Side-chain replacements in a nanobody against a Pedobacter Aha1-like domain

The target was a Pedobacter protein containing an activator of Hsp90 ATPase homologue 1/2-like C-terminal domain. The site spanned helices, strands and loops, and offered both hydrophobic and acidic surfaces. All structures and effects described here came from computation and, however plausible, remain untested predictions.

Target sequence: MRIEKSVLINTTPDKIWKVFTNPLITRKLGGIYKTDWNPDSFFGWQNLSGIQITYGRLLDYRPGEYLKHELFTGKDMQELSSVISYTTMFKHDHTILYATEELFEELTDAEFGDAVSGWEAALQELKKVAESPSDLKIK

Starting nanobody sequence: EVQLVESGGGLVQPGGSLRLSCAASGGTIRRSAMGWFRQAPGKEREFVAAINVLSGRTAYADSVKGRFTISADNSKNTAYLQMNSLKPEDTAVYYCAKFDSLYGDDWGQGTLVTVSS

Co-folded model of the target and the binder:
């Protein structure tokens, strides 16, 4: 199964990618990515309370262009759940962020619906943070 | 729309026990982390316990470690907080939270726990 989502963001690719990579900005989404940004390193979302939410591995990171990582499942968090990729396409006066999740574990219909809704909400929050020009420095 | 409903709060004597429940609807918990937070009057909300439902990994605040146990039951879409050896300092409104990756958390309305002689 595959989830493909996109969102139009009224800013530059550089600002969008800083939402992923700068923890001071990322925390406005309610967490940070725990990673050293090297291929094969750990890659997972940690909330502001320090709780590790997701467990994964960084596959590819090209600054300003592309991010690809695994998500794990199972009690040991070593089984492949999905592969997520992000890319940006700069247009005339805005940027389109594309997000894809390829699922390798079986989900119930309810769990799949949750994943689709979660993506929609996440991309809207990312858009809001990326479009906030001065709030990123005043906080 | 995710909704979290806490229950099981009440008045208990020091040394007593309570079990809090957090029933989720409009979203599933299996692939989520579930947490409990508390807020005493005049204080900021503080972390109590969390569980990554899928892995079963837990975390606890130092002040509750060894006394409180968080758990989850996927078949009932519900998280629990077993609170033992309760102290007056544990008096607070207890909030359930559901964490799902990149976006904001879902929160319940809270349940009051009062530990008093």
């Amino acid at each position: 199964m595959r989830i493909e989502k996109s969102v139009l963001i009224n800013t530059t690719p550089d600002k969008i990618w800083k939402v992923f990579t700068n923890p001071l900005i990322t925390r406005k989404l309610g967490g940070i990515y725990k990673t050293d940004w090297n291929p094969d390193s750990f890659f997972g979302w940690q909330n502001l309370s320090g709780i590790q939410i997701t467990y994964g591995r960084l596959l590819d990171y090209r600054p300003g262009e592309y991010l690809k990582h695994e998500l794990f499942t199972g009690k040991d968090m070593q089984e492949l759940s999905s592969v997520i990729s992000y890319t940006t396409m700069f247009k005339h006066d805005h940027t389109i962020l594309y997000a894809t999740e390829e699922l390798f574990e079986e989900l119930t219909d309810a769990e799949f619906g949750d994943a689709v809704s979660g993506w929609e909400a996440a991309l809207q929050e990312l858009k809001k943070v990326a479009e906030s020009p001065s709030d990123l420095k005043i906080k | 729309e995710v909704q979290l409903v806490e229950s099981g709060g009440g008045l208990v004597q020091p040394g007593g026990s309570l079990r809090l429940s957090c029933a989720a609807s409009g979203g599933t918990i299996r692939r989520s982390a579930m947490g409990w937070f508390r807020q005493a009057p005049g204080k900021e909300r503080e972390f109590v316990a969390a569980i990554n439902v899928l892995s079963g990994r837990t975390a606890y605040a130092d002040s509750v470690k060894g006394r409180f146990t968080i758990s989850a039951d996927n078949s009932k879409n519900t998280a629990y907080l077993q609170m033992n050896s309760l102290k007056p300092e544990d008096t607070a409104v207890y909030y359930c939270a559901k964490f799902d990756s990149l976006y904001g958390d879902d929160w319940g309305q809270g349940t009051l726990v009062t530990v008093s002689s």

Numbering is sequential along each chain, without an antibody scheme. In the starting model, CDR1 faced the target's acidic residues Glu105, Glu111 and Asp114. CDR2 and part of the framework lay along the target loop containing Ile51 and Ile53, while CDR3 reached the target's Tyr33, Trp45 and the helix bearing Ala122. Every replacement was in the nanobody, and each variant was made from and compared with the reference, meaning the best design up to that point.

R57K, in CDR2, was predicted to be neutral. Arg57 had rested against the target's Tyr55, which the shorter lysine only grazed, and framework Phe37 lost contact with the target's Ser49. Neither contact appeared to matter much, and the starting design remained the reference.

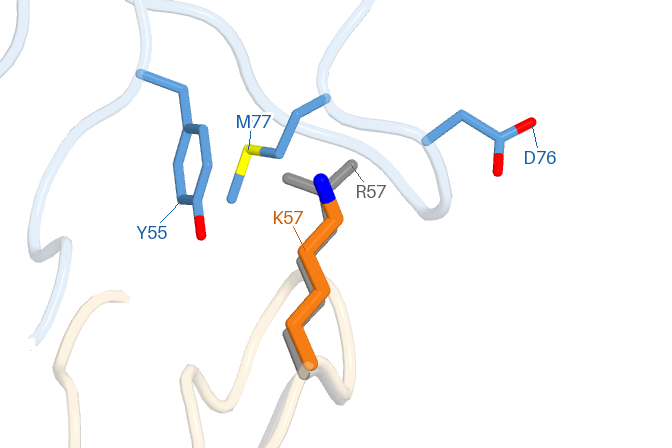
R57K near target Tyr55, Asp76 and Met77, with the old side chain in gray, the new one in orange and target residues in blue. Each close-up shows one of several predicted models, with close polar atoms joined by dashes; a bond that most other predictions lack is treated as absent in the text.

With R31Q in CDR1 and L102F in CDR3, predicted affinity was far lower. Arg31 had formed a salt bridge with the target's Glu105 and leaned on Leu107. In a shifted pose, the uncharged glutamine instead met target Leu71 and hydrogen-bonded to Glu101. Phe102 kept leucine's contact with target Tyr33, gave up Trp45 and reached Phe20, Tyr86, Ala122 and Leu126. The new contacts evidently did not offset the losses, which included the hydrogen bonds from the binder's Thr28 to target Asp114.

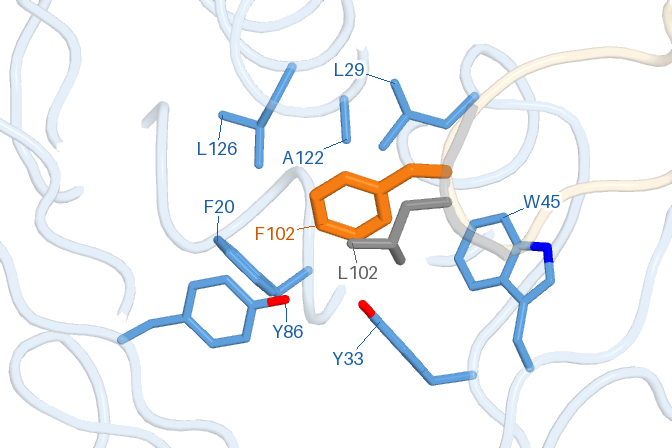
L102F among target Phe20, Tyr33, Trp45, Tyr86, Ala122 and Leu126.

Combining R57K with S101T in CDR3 left predicted affinity essentially unchanged. Lys57 again only brushed the target's Tyr55. Threonine's extra methyl group firmed up serine's faint contacts with target Trp45 and Thr54, and the binder's Phe99 picked up target Ile51. Since R57K alone had been neutral, S101T probably contributed little. Neither was kept.

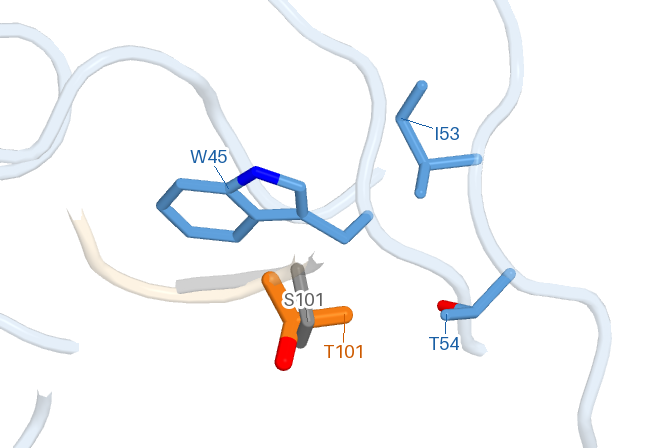
S101T beside target Trp45, Ile53 and Thr54.

N52S in CDR2 together with Y103W in CDR3 was predicted to be beneficial. Tyr103 had lain against Gly118, Ala121 and Ala122 of the target helix. Tryptophan reached into a hydrophobic pocket formed by target Phe20, Leu29, Trp45, Ala122 and Leu126, and hydrogen-bonded to the Ala122 backbone, while the binder's Leu102 left Tyr33 and Trp45. Ser52 gave up asparagine's hydrogen bond to the target's Ile53 backbone and had only a faint contact with Met77. Burial of the large indole ring was the likelier source of the gain, although it was not tested alone. This variant became the reference.

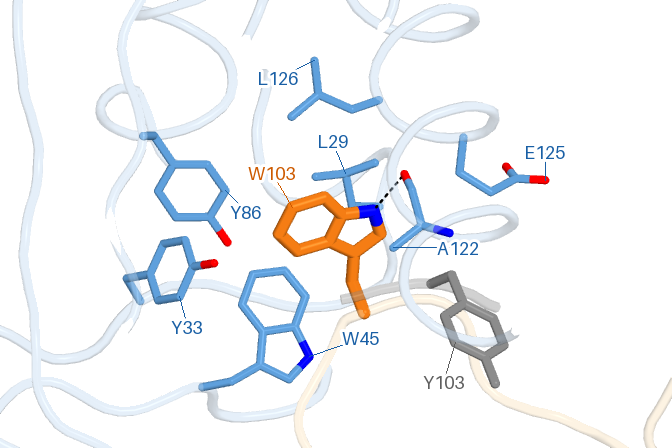
Y103W among target Leu29, Tyr33, Trp45, Tyr86, Ala122 and Leu126.

Predicted affinity was lower for G27L in CDR1 paired with A50D in CDR2. Leu27, like glycine, hardly reached the target's Asp114, and Asp50 sat against target Ile51 as alanine had. The contacts gave no clear explanation, but placing a carboxylate against a hydrophobic side chain, or losing a flexible glycine, could have been costly.

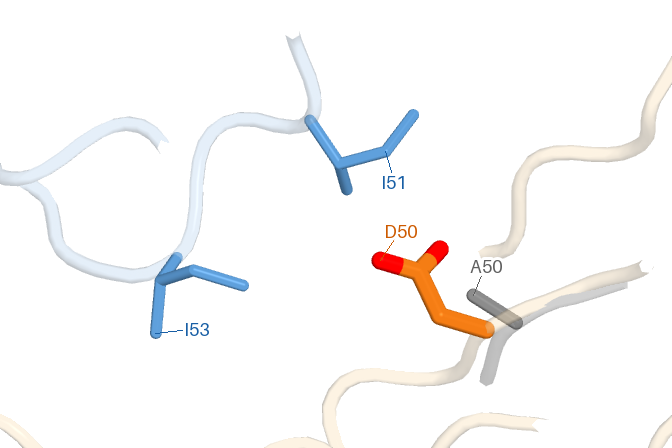
A50D beside target Ile51 and Ile53.

On its own, L102M in CDR3 was predicted to be deleterious. In the reference, Leu102 now lay against the target's Trp119 and Ala122, and methionine touched the same residues. The contacts therefore did not account for the drop, though the more flexible chain may have fitted less snugly than branched leucine.

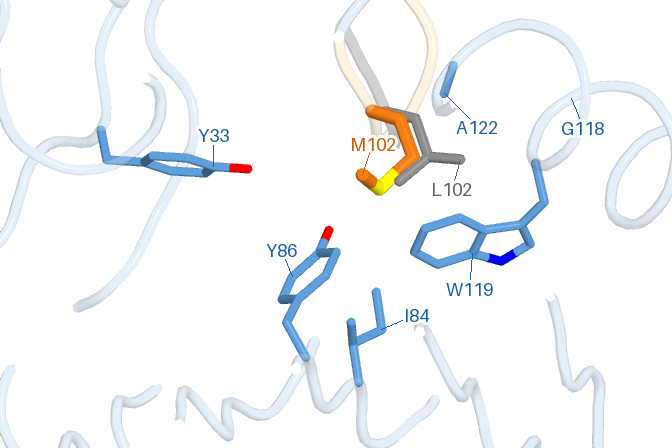
L102M near target Tyr86, Gly118, Trp119 and Ala122.

The variant carrying G26S in CDR1 and F99I in CDR3 had much lower predicted affinity. Ser26 lost glycine's marginal contact with target Asp114, Ile99 stayed on target Ile53 as phenylalanine had, and the binder's Thr28 gained target Ala110. Such small changes did not explain so large an effect. Loss of the flat aromatic ring or altered CDR1 geometry might have been responsible.

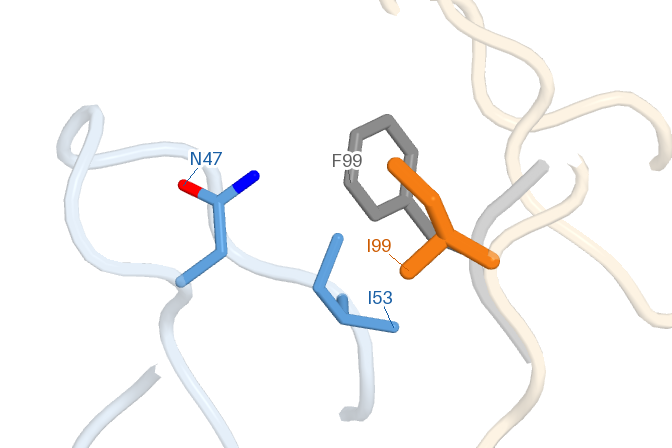
F99I beside target Asn47 and Ile53.

R31F, a single replacement in CDR1, was predicted to be strongly deleterious. Arginine had paired with the target's Glu105 while lying against Leu107, whereas the phenylalanine variant could not be placed reliably on the target. An aromatic ring offers hydrophobic surface but no positive charge, so the result suggested that arginine helped fix the pose on this acidic patch.

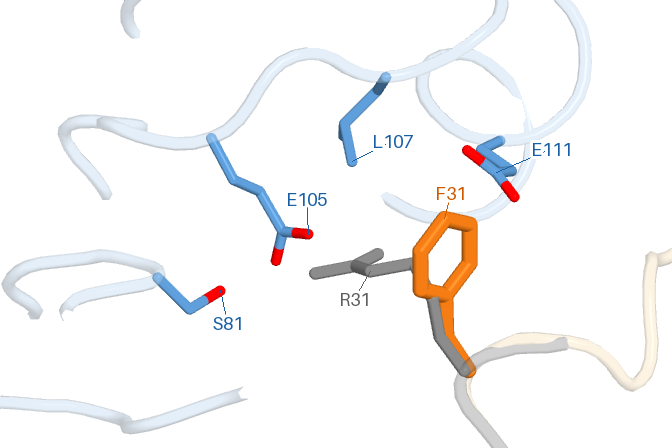
R31F, laid onto the reference pose, near target Ser81, Glu105, Leu107 and Glu111.

G26Y in CDR1 plus D100E in CDR3 gave lower predicted affinity. Tyr26 traded glycine's slight contact with target Asp114 for an equally slight one with Ser117. Glu100, like aspartate, only skimmed the target's Ile53 and Thr54. These peripheral contacts left the decline unexplained, though a change in loop shape was possible.

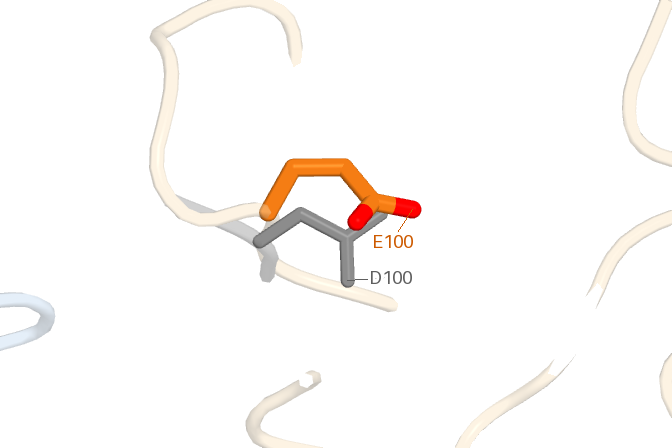
D100E, with no target residue close enough to be drawn.

When L54D in CDR2 was combined with L102F in CDR3, predicted affinity was sharply lower. Leu54 had rested on the target's Gly74, whereas aspartate brought a negative charge close to target Glu105, probably causing repulsion. Phe102 added target Gly118 to leucine's contacts with Trp119 and Ala122. The binder also lost a hydrogen bond from Thr28 to target Asp114 and the one from Trp103 to target Ala122. Either the charge or the bulkier ring could have disturbed the fit.

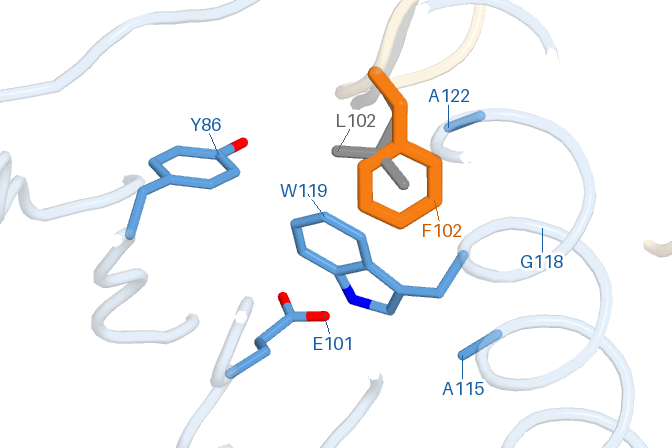
L102F near target Tyr86, Gly118, Trp119 and Ala122.

R31K in CDR1 with D105Q in CDR3 was predicted to be highly deleterious. Lysine kept the positive charge but made no salt bridge with target Glu105 and scarcely reached Leu107, and the binder's Thr28 lost its hydrogen bonds to target Asp114. The binder's Asp105 had made no consistent contact, and glutamine merely brushed target Gly30. The changes pointed mainly to position 31, where arginine's reach and broad guanidinium group seemed to matter beyond charge alone.

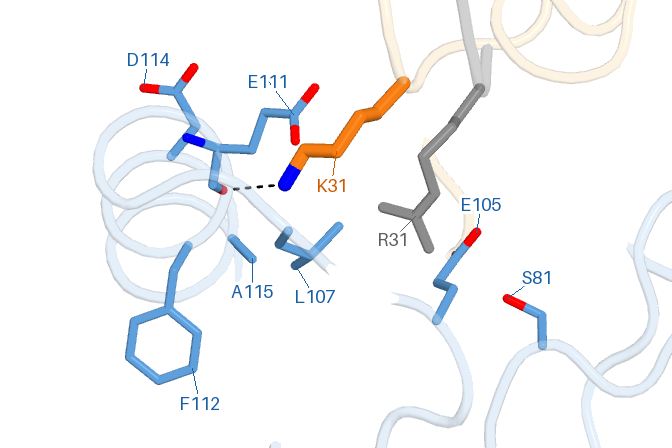
R31K near target Glu105, Leu107, Glu111 and Asp114.

For T28Y in CDR1 with D100E in CDR3, predicted affinity was again far lower. Thr28 had hydrogen-bonded to target Asp114 through both side chain and backbone. Tyrosine lay across target Ala110, Glu111 and Asp114 without those bonds, and Glu100 remained peripheral. The binder's Arg31 gained a salt bridge to target Glu101 but left Leu107. A large ring probably could not reproduce threonine's short-range polar fit, although D100E may also have contributed.

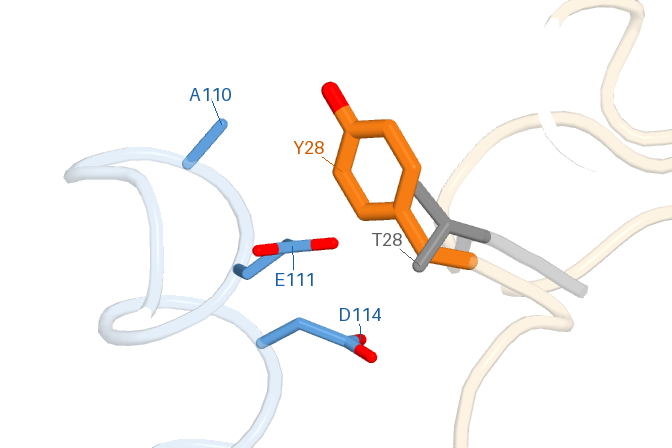
T28Y beside target Ala110, Glu111 and Asp114.

Predicted affinity was higher with L54I in CDR2 and F99Y in CDR3. Tyrosine preserved phenylalanine's contact with target Ile53, while its hydroxyl group allowed a hydrogen bond to Asn47, against which it also rested. Ile54 only lightly touched target Thr73, Gly74 and Lys75, where leucine had sat on Gly74. The added hydrogen bond was the more plausible cause, though the two effects were not separated. Both replacements entered the reference.

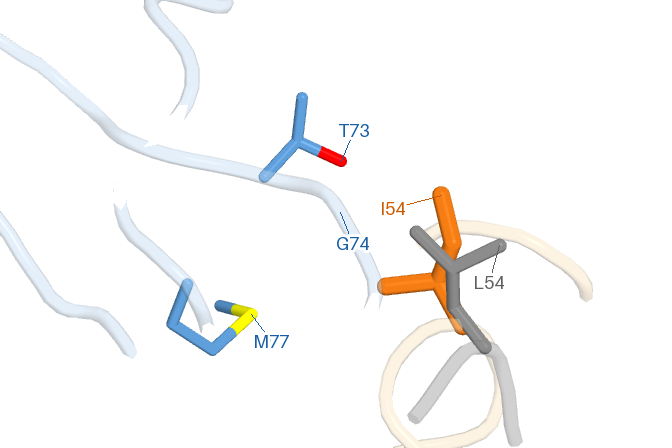
L54I near target Thr73, Gly74 and Met77.

A33V alone, in CDR1, was predicted to be beneficial. Both alanine and valine contacted the target's Ile53, so no new partner was involved. Valine's two additional carbons probably filled the space against this hydrophobic side chain more completely. This variant became the reference.

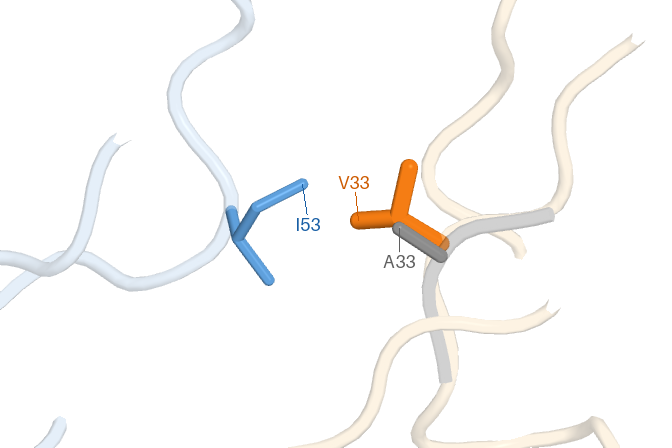
A33V beside target Ile53.

The CDR2 replacement A59L was predicted to be neutral. Alanine had just reached the target's Ile51, and leucine made no lasting target contact, although the binder's Ala50 now touched Ile51. The extra hydrophobic bulk apparently went unused, and it was not carried forward.

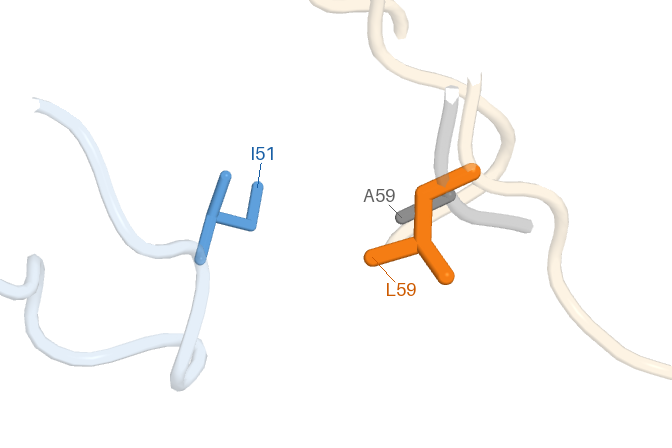
A59L near target Ile51.

R30K in CDR1 accompanied by W103F in CDR3 resulted in much lower predicted affinity. Arg30 had bridged target Glu105 and Glu111, but lysine reached only Glu111. Phe103 retained target Leu29, Trp45, Ala122 and Leu126, yet lost tryptophan's contacts with Phe20, Tyr33, Tyr86 and Glu125. Lacking the indole NH, it also lost the hydrogen bond to Ala122. The binder's Thr28 dropped a bond to target Asp114 as well. Both replacements conserved the type of side chain, but each plausibly weakened an anchor.

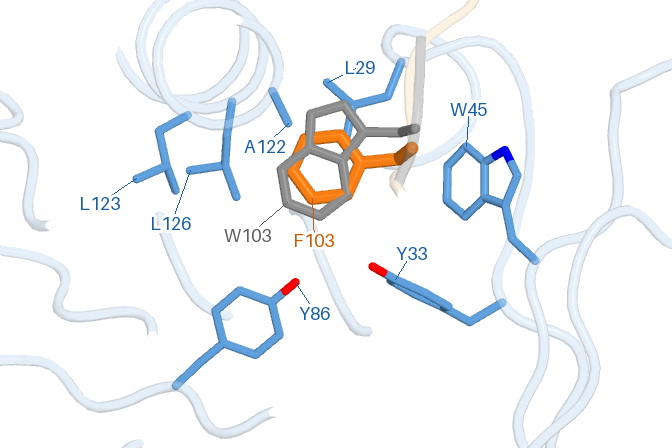
W103F among target Leu29, Tyr33, Trp45, Tyr86, Ala122 and Leu126.

The pair R31S in CDR1 and L102I in CDR3 was predicted to be severely deleterious. The nanobody adopted a different pose, in which Ser31 touched target Asp114 in place of arginine's contacts with Glu105, Leu107 and Glu111. Ile102 kept leucine's target partners, Trp119 and Ala122. Loss of arginine was the likelier cause, in line with the other replacements at position 31.

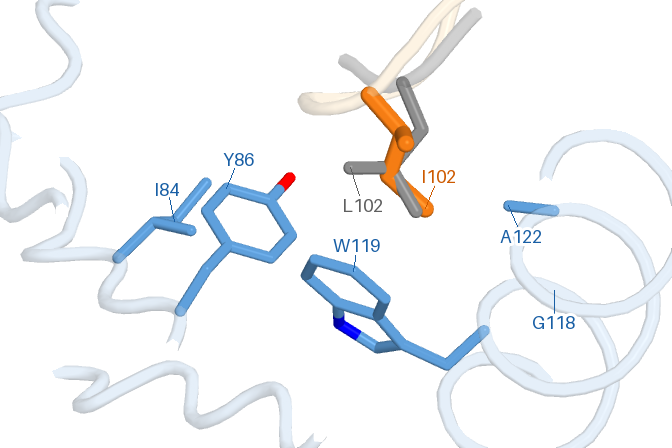
L102I near target Tyr86, Gly118, Trp119 and Ala122.

With Y99S and D100V, both in CDR3, predicted affinity was lower. Serine still touched target Ile53 but lost tyrosine's contact and hydrogen bond with Asn47, presumably because its hydroxyl could not reach as far. Val100, like aspartate, only grazed target Ile53 and Thr54. The missing aromatic side chain was the simpler explanation, and the reference was unchanged.

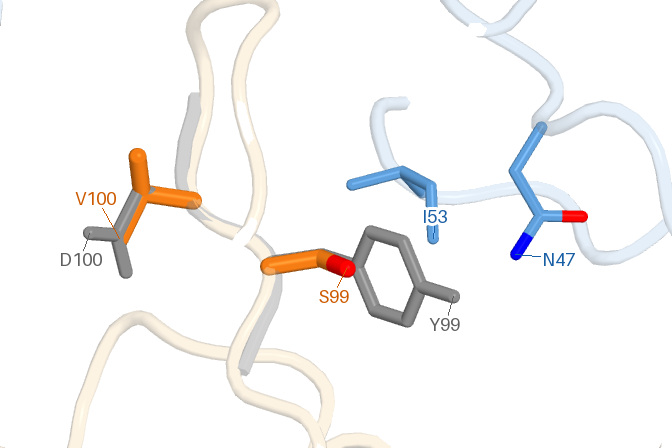
Y99S and D100V near target Asn47 and Ile53.

The best design overall carried A33V, N52S, L54I, F99Y and Y103W. Its predicted affinity was far higher than that of the starting nanobody, and its interface was modelled with confidence.

Final nanobody sequence: EVQLVESGGGLVQPGGSLRLSCAASGGTIRRSVMGWFRQAPGKEREFVAAISVISGRTAYADSVKGRFTISADNSKNTAYLQMNSLKPEDTAVYYCAKYDSLWGDDWGQGTLVTVSS

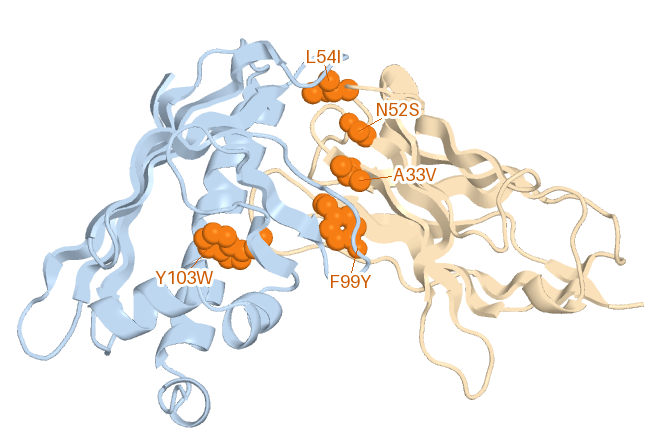
The whole final complex, with the target in pale blue, the binder in pale orange and side chains that differ from the start as orange spheres.

The predictions favored a binder that held three parts of this target. At the acidic patch, they favored arginine at binder positions 30 and 31 for salt bridges to target Glu105 and Glu111, with the small, polar Thr28 bonded to target Asp114. In the hydrophobic pocket, they favored tryptophan at binder position 103, filling the space and bonding to the target's Ala122 backbone, with Leu102 alongside on target Trp119. Around target Ile53, they favored the binder's compact Val33 and its Tyr99, whose hydroxyl could reach target Asn47.

The predictions argued against replacing either arginine, even with lysine, enlarging Thr28, exchanging Leu102 or removing the large aromatic side chains at binder positions 99 and 103. Variants with aspartate at binder position 50 or 54, or without Gly26 or Gly27, also fared worse. Much of this evidence came from paired replacements, and the clearest single-residue support was for the binder's Arg31, Val33 and Leu102. The replacements tried at binder positions 57, 59 and 101 made little predicted difference.